The target was acylphosphatase from Pseudomonadota.

Target sequence: MADTGRDAETAVRIIVRGRVQGVGYRAFVLSQAQARGIAGWVRNRRNGDVEAVFAGPGGAVKALCEICREGPPYAAVEALDIIPADRQELSEVDMQDRFVLRPTL

Starting minibinder sequence: SKTAEEIARALAELQDGQQKYRNGDKAEDLLKEAKKRAKSLNELFRKLERQGASDEYIDQLNDIVDGNQLLKVALEEQIARQQ

Predicted structure:
Amino acid sequence: MADTGRDAETAVRIIVRGRVQGVGYRAFVLSQAQARGIAGWVRNRRNGDVEAVFAGPGGAVKALCEICREGPPYAAVEALDIIPADRQELSEVDMQDRFVLRPTL
Amino acid sequence: SKTAEEIARALAELQDGQQKYRNGDKAEDLLKEAKKRAKSLNELFRKLERQGASDEYIDQLNDIVDGNQLLKVALEEQIARQQ
């Protein structure tokens, strides 16, 4: 499993603040995660934030986070916080083994 | 209501673009349409925010915005492959 020569697997939760809803941010993240083979999910929060969990090779996860700082056209990202994902989130992502959109919370 | 009608129109326009994509219409024309639609959707979203629209309406519109973004990305990738 870890014998593929890839970067060490990592998982993070991100919180994105700013004008990040109504601009196609979730679809942007989905497309970028799929292009990088990253598993996880993204969703809107009722407070206007976007929340995501990324799981995959550490270099790919890092690159995805950097791309998320720009976002799609019309997005204005004011902050992107990266925190470790918890065990329950990691278990759910491992079961999916793909990147999905989730309902707003 | 007026908000529900605006959202229904936005959805119908997206669905029309998606159907044209499935029909194999010219990707450059569809991308131009998708970019114009993205602008209109953003304007509608800001309007609904100002009006305090319900969570249900906001969720529906956000889904339409995401659908349009996915279509836009698909068209950009198709055009890039045709290079």

All structures and binding outcomes described here were computed, and none was measured in an experiment.

Once Asn42→Ser was introduced into the binder, its predicted interaction with the target weakened. Asn42, on helix 2, had hydrogen-bonded to the backbone of target Gly22 and rested against target Tyr74. The shorter serine only grazed those residues and target Val23, and binder Asp66 lost its hydrogen bond to the backbone of target Ala27. The missing bonds probably explained the loss, and the starting design remained the parent sequence.

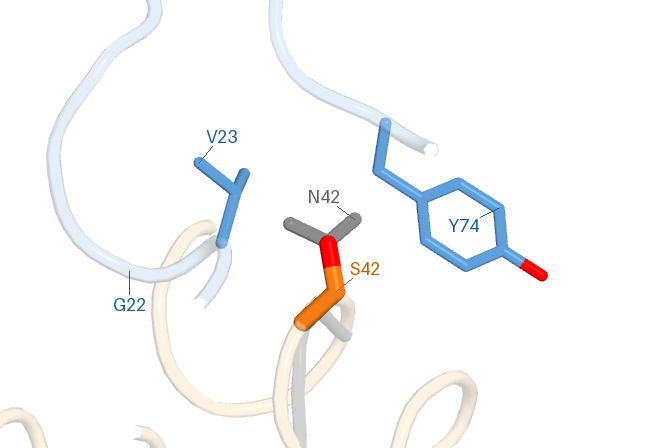
Asn42→Ser beside target Gly22, Val23 and Tyr74, with the old side chain in gray, the new one in orange and target residues in blue. Dashes in these pictures mark polar contacts in a single prediction; some don't hold up in repeat predictions, and the text doesn't count them.

The binder with Asp59→Tyr + Gln69→Ile was a far weaker predicted hit than the parent sequence. On helix 3, Asp59 had formed a salt bridge with target Arg46, while Gln69 had lain against target Gly24 and Ala27. The new design could not be placed reliably on the target. Losing the charge pair was a plausible cause, but this design did not separate the two mutations, and both were dropped.

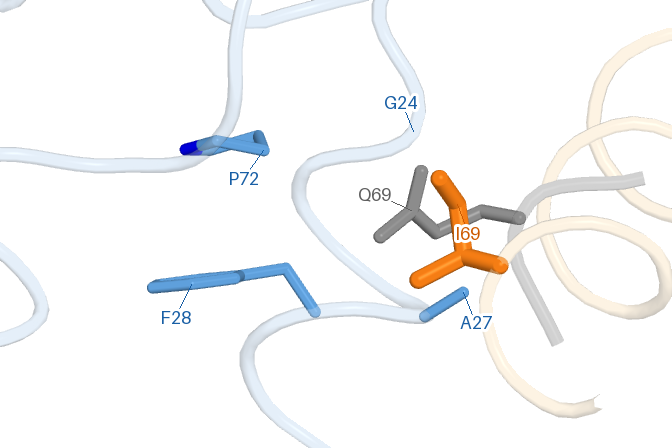
Gln69→Ile with target Gly24, Ala27, Phe28 and Pro72.

The computed read on Val65→Ala was a probable gain in affinity. Valine at this helix 3 position had touched target Gly22 and Val23, whereas alanine reached only Gly22. Binder Lys39 now met target Tyr74, binder Gln69 met target Phe28, and binder Asn62 hydrogen-bonded to target Gln21. Hydrogen bonds from binder Asn42 to target Gly22 and from the Asn62 backbone to target Arg26 were lost. The smaller side chain may have let the helices settle more comfortably around the target loop. Ala65 entered the parent sequence.

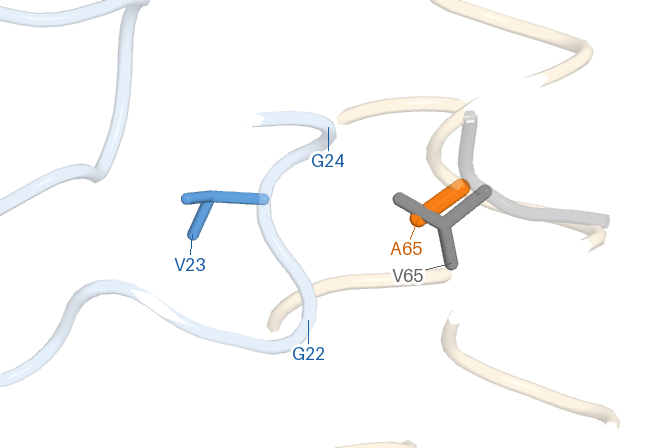
Val65→Ala next to target Gly22, Val23 and Gly24.

Asp66→Ala was flagged for a large predicted loss of affinity. In the parent sequence, Asp66 on helix 3 had nestled against target Arg26 and Ala27, forming a salt bridge with the first and a hydrogen bond with the backbone of the second. Alanine could supply neither polar interaction, which was probably why no dependable binding arrangement emerged.

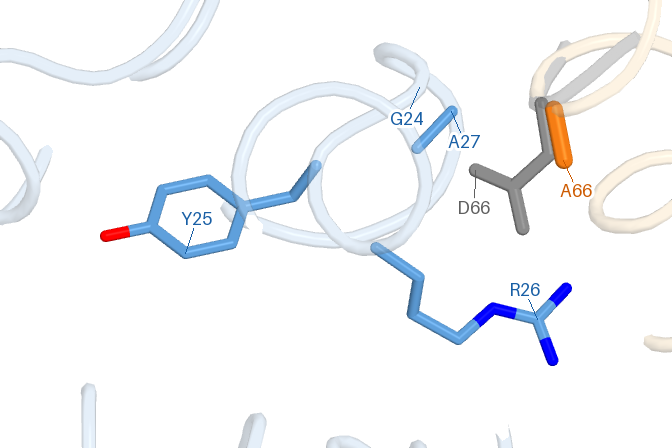
Asp66→Ala overlaid on the parent pose, with target Gly24, Tyr25, Arg26 and Ala27.

Our calculations indicated that Lys39→Phe + Asn62→Gln strongly disfavored complex formation. Lys39 on helix 2 had leaned on target Tyr74, and Asn62 on helix 3 had hydrogen-bonded to target Gln21 and the Gly22 backbone. Glutamine's extra length could have pushed its amide past those partners, but the modelled complex was too uncertain to show this, and the phenylalanine might also have been responsible.

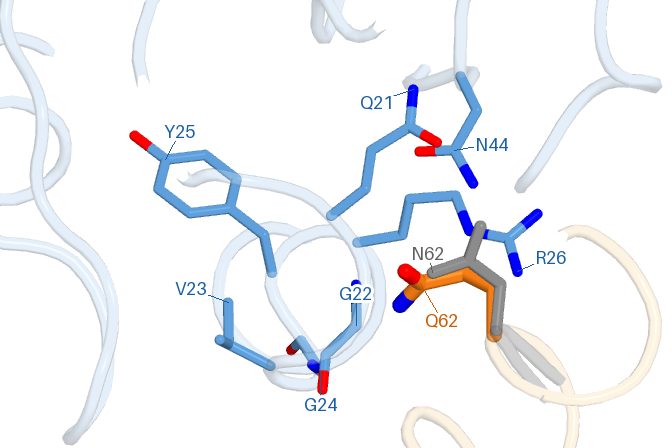
Asn62→Gln overlaid on the parent pose, among target residues including Gln21, Gly22, Arg26 and Asn44.

Ile58→His + Leu70→Val was predicted to be highly unfavorable for binding. Both helix 3 residues had made modest contacts, with Ile58 skimming target Gln21 and Leu70 resting on target Ala27. Histidine added polarity, and valine was shorter and less suited to a helix than leucine. No trustworthy pose resulted, and the earlier contacts did not explain so large a loss.

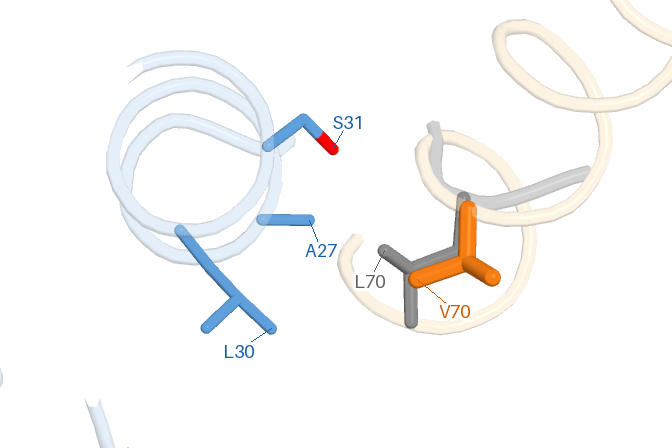
Leu70→Val overlaid on the parent pose, with target Ala27, Leu30 and Ser31.

Once Asn62→Leu was introduced, the modelled interaction weakened sharply, and the binder's position became uncertain. Leucine was close to asparagine in size, but its side chain could not hydrogen-bond to target Gln21 or the Gly22 backbone. This mutation came alone, suggesting that the site needed a polar group to satisfy the target loop. The parent sequence kept Asn62.

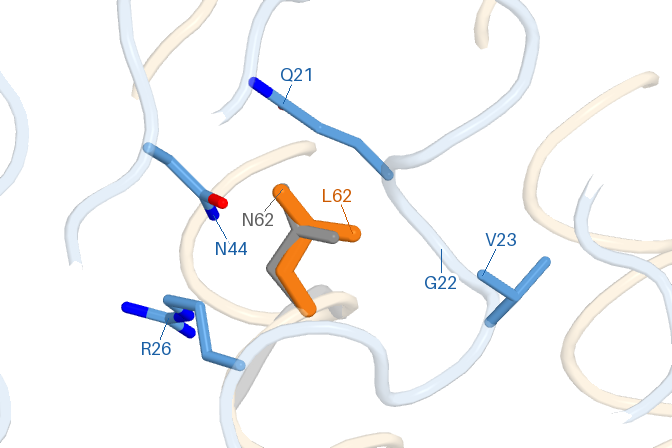
Asn62→Leu overlaid on the parent pose, with target Gln21, Gly22, Val23, Arg26 and Asn44.

The binder with Asp59→Tyr + Ala65→Met was computed to be a much weaker hit than the parent sequence, with no well-defined placement. Tyrosine removed the charge that had paired with target Arg46, while methionine put a long side chain where alanine had fitted against target Gly22. The lost salt bridge, crowding at the loop, or both could have been responsible. Neither mutation was kept.

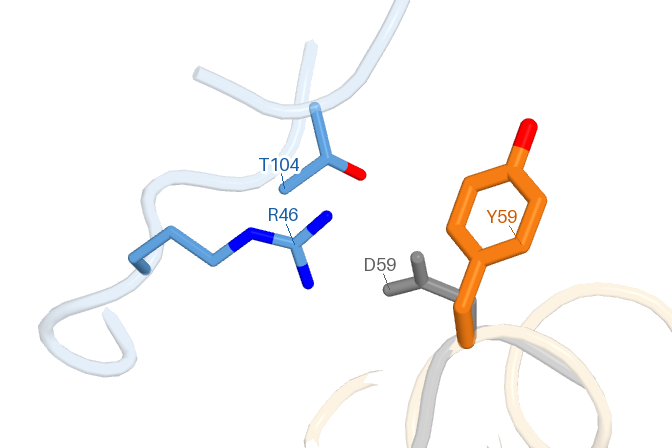
Asp59→Tyr overlaid on the parent pose, with target Arg46 and Thr104.

The prediction for Glu56→Lys was a probable gain in affinity. Neither side chain at this helix 3 position made a lasting contact with the target, so the contacts did not explain the result. Reversing the charge may have eased repulsion near binder Asp55 and Asp59, although that was conjecture. Lys56 joined Ala65 in the parent sequence.

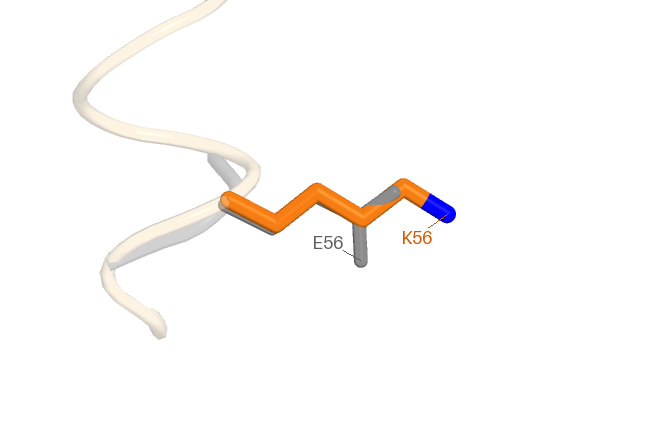
Glu56→Lys, with no target residue near enough to be drawn.

Asn42→Gly was flagged as making little difference to predicted affinity. In this parent sequence Asn42 had touched target Tyr74, while glycine only brushed target Gly22. The asparagine's hydrogen bond to Gly22 had already disappeared with the arrival of Ala65, so there may have been little left to lose. Asn42 stayed.

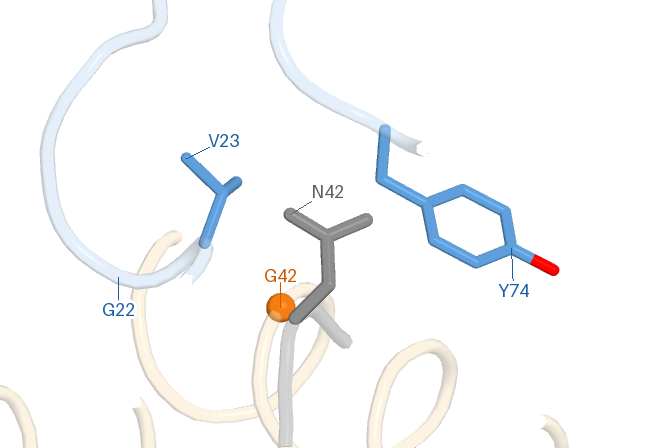
Asn42→Gly near target Gly22, Val23 and Tyr74.

Our calculations indicated that Gln69→Lys strongly disfavored the complex, leaving its geometry unresolved. Binder Gln69 had stretched across target Gly24, Ala27 and Phe28. A positive charge probably suited this largely nonpolar patch poorly, especially with target Arg26 nearby. The mutation was discarded.

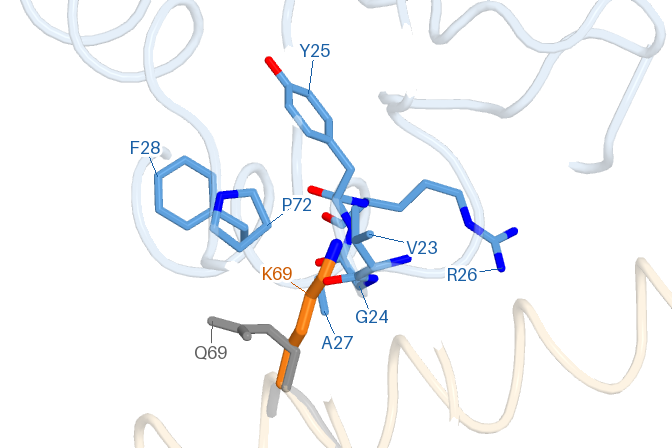
Gln69→Lys overlaid on the parent pose, among target residues including Gly24, Arg26, Ala27 and Phe28.

Leu61→Gln + Gln69→Phe was predicted to be favorable for binding. Leu61 on helix 3 had made no persistent target contact, but glutamine lay against target Gly22 and hydrogen-bonded to its backbone. Phe69 kept the contacts with target Ala27 and Phe28 and exchanged Gly24 for Pro72, a plausible setting for a hydrophobic ring. Elsewhere, binder Asn62 switched a hydrogen bond from target Gln21 to Asn44, binder Ala65 gained target Val23, and binder Val73 left target Ser31. Neither mutation could be credited alone, and both entered the parent sequence.

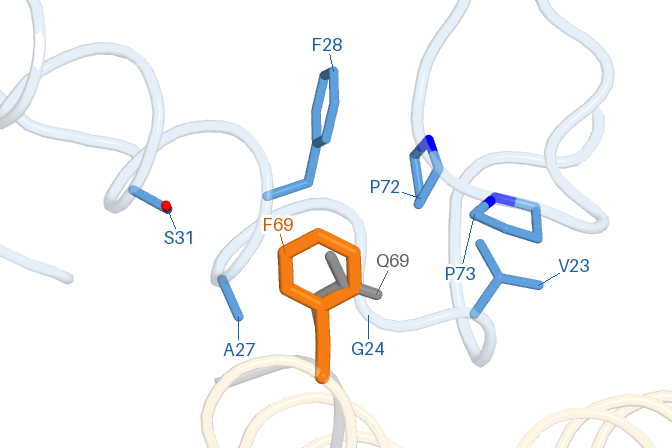
Gln69→Phe among target residues including Gly24, Ala27, Phe28 and Pro72.

Once Ala38→Gly was introduced, the predicted interaction persisted essentially unaltered. Both residues at this helix 2 position made only glancing contact with target Tyr74, so the methyl group apparently contributed little. The parent sequence kept alanine.

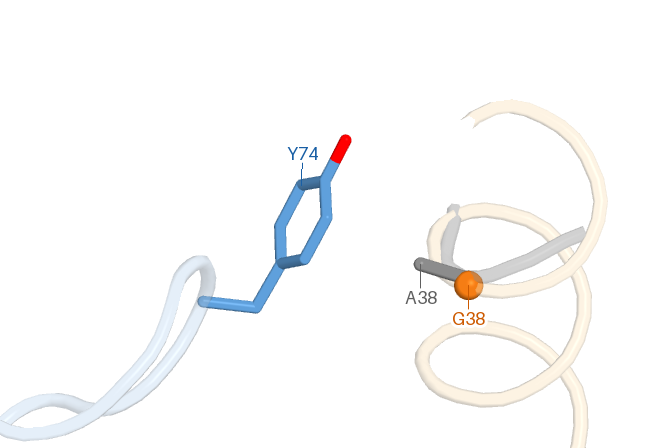
Ala38→Gly beside target Tyr74.

The binder with Gln61→Ile + Phe69→Tyr was a predicted hit comparable to the parent sequence. Tyrosine covered target Ala27, Phe28 and Pro72 as phenylalanine had, while isoleucine gave up the contact and hydrogen bond with target Gly22. Binder Asn62 returned from target Asn44 to Gln21, and binder Ala65 lost target Val23. The Gln61 hydrogen bond therefore seemed dispensable, unless other changes had compensated for it. Neither mutation was adopted.

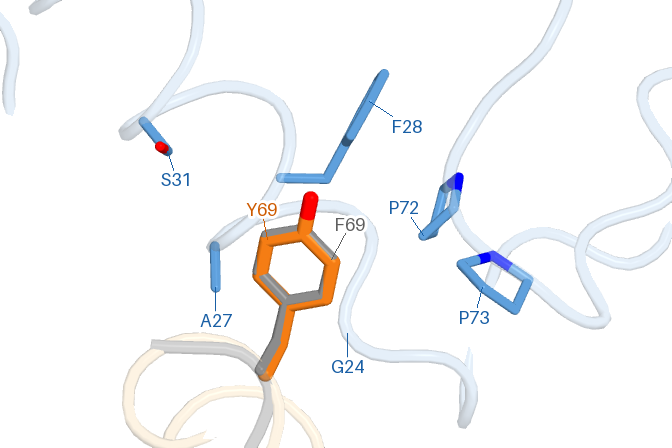
Phe69→Tyr among target residues including Ala27, Phe28 and Pro72.

Asp66→Gln was flagged for a steep fall in computed affinity, and no convincing bound structure was found. Glutamine could still form hydrogen bonds, but it lacked the charge to pair with target Arg26 and was longer than the aspartate that had met the Ala27 backbone. Together with the alanine result, this suggested that the site needed aspartate's charge, its reach, or both.

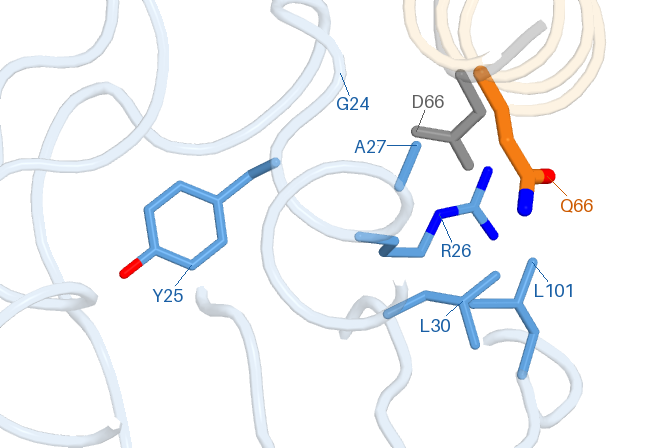
Asp66→Gln overlaid on the parent pose, among target residues including Tyr25, Arg26 and Ala27.

Our calculations indicated that Phe69→Ile was roughly neutral toward complex formation. Isoleucine retained target Ala27 and Phe28 and touched Gly24 instead of Pro72. Binder Val73 regained target Ser31, while binder Asn62 lost its bond to target Asn44. An aromatic ring thus appeared optional. This also cast suspicion on Asp59→Tyr in the earlier design containing Ile69, although the surrounding sequence had differed. Phe69 stayed.

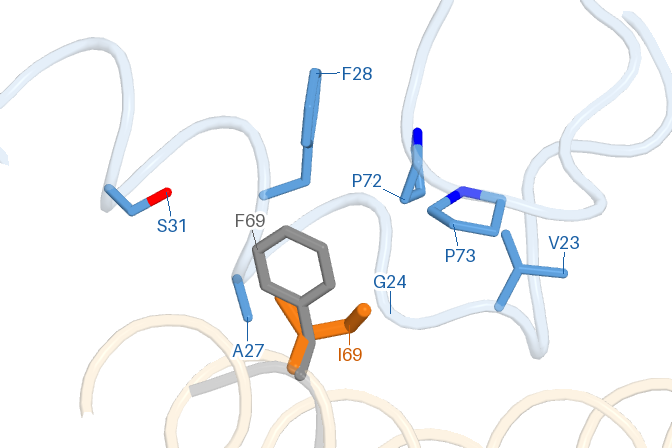
Phe69→Ile among target residues including Gly24, Ala27, Phe28, Ser31 and Pro72.

Asn42→Ser was predicted to be about neutral for binding in this parent sequence. Asparagine had touched target Val23 and Tyr74; serine kept Tyr74, which binder Ala38 now also rested against. The same mutation had been unfavorable in the starting design, perhaps because Asn42 then had a hydrogen bond to lose. It was not carried forward.

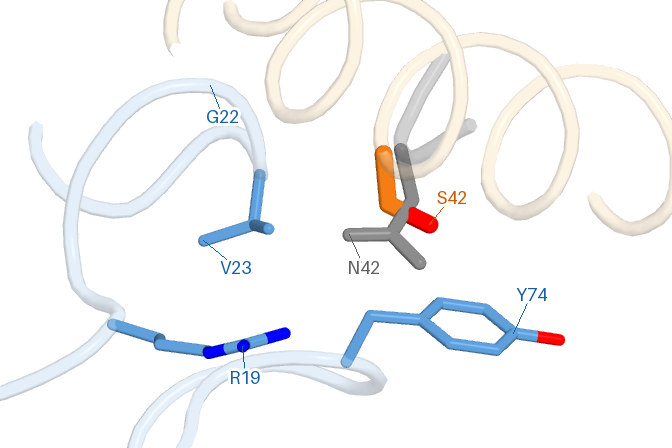
Asn42→Ser with target Arg19, Gly22, Val23 and Tyr74.

The best design overall carried Glu56→Lys + Leu61→Gln + Val65→Ala + Gln69→Phe. Its interface was modelled with confidence, and its predicted binding was far better than that of the starting design.

Final sequence: SKTAEEIARALAELQDGQQKYRNGDKAEDLLKEAKKRAKSLNELFRKLERQGASDKYIDQQNDIADGNFLLKVALEEQIARQQ

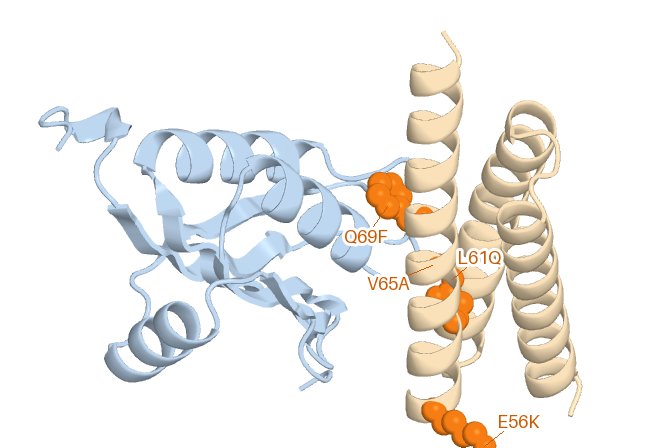
The final complex, with the target in pale blue, the binder in pale orange and side chains that differ from the start as orange spheres.

Overall, the predictions favored a binder whose helix 3 presented acidic side chains to the target's arginines: Asp55 and Asp59 to target Arg46, and Asp63 and Asp66 to target Arg26. Single mutations supported keeping Asp66 and the short polar Asn62, which bonded to the target Gly22 backbone. Binder position 65 did best with a small alanine against the target loop, and position 69 accepted Phe, Ile or, alongside Ile61, Tyr over target Ala27 and Phe28. On helix 2, Lys39 and Asn42 met target Tyr74 and the untested Phe45 met target Gln21 and Gly22, with positions 38 and 42 tolerating smaller residues in later designs. The predictions argued against neutralizing Asp66, making position 62 hydrophobic or placing lysine at 69, and, less conclusively, against tyrosine at 59 or bulk at 65.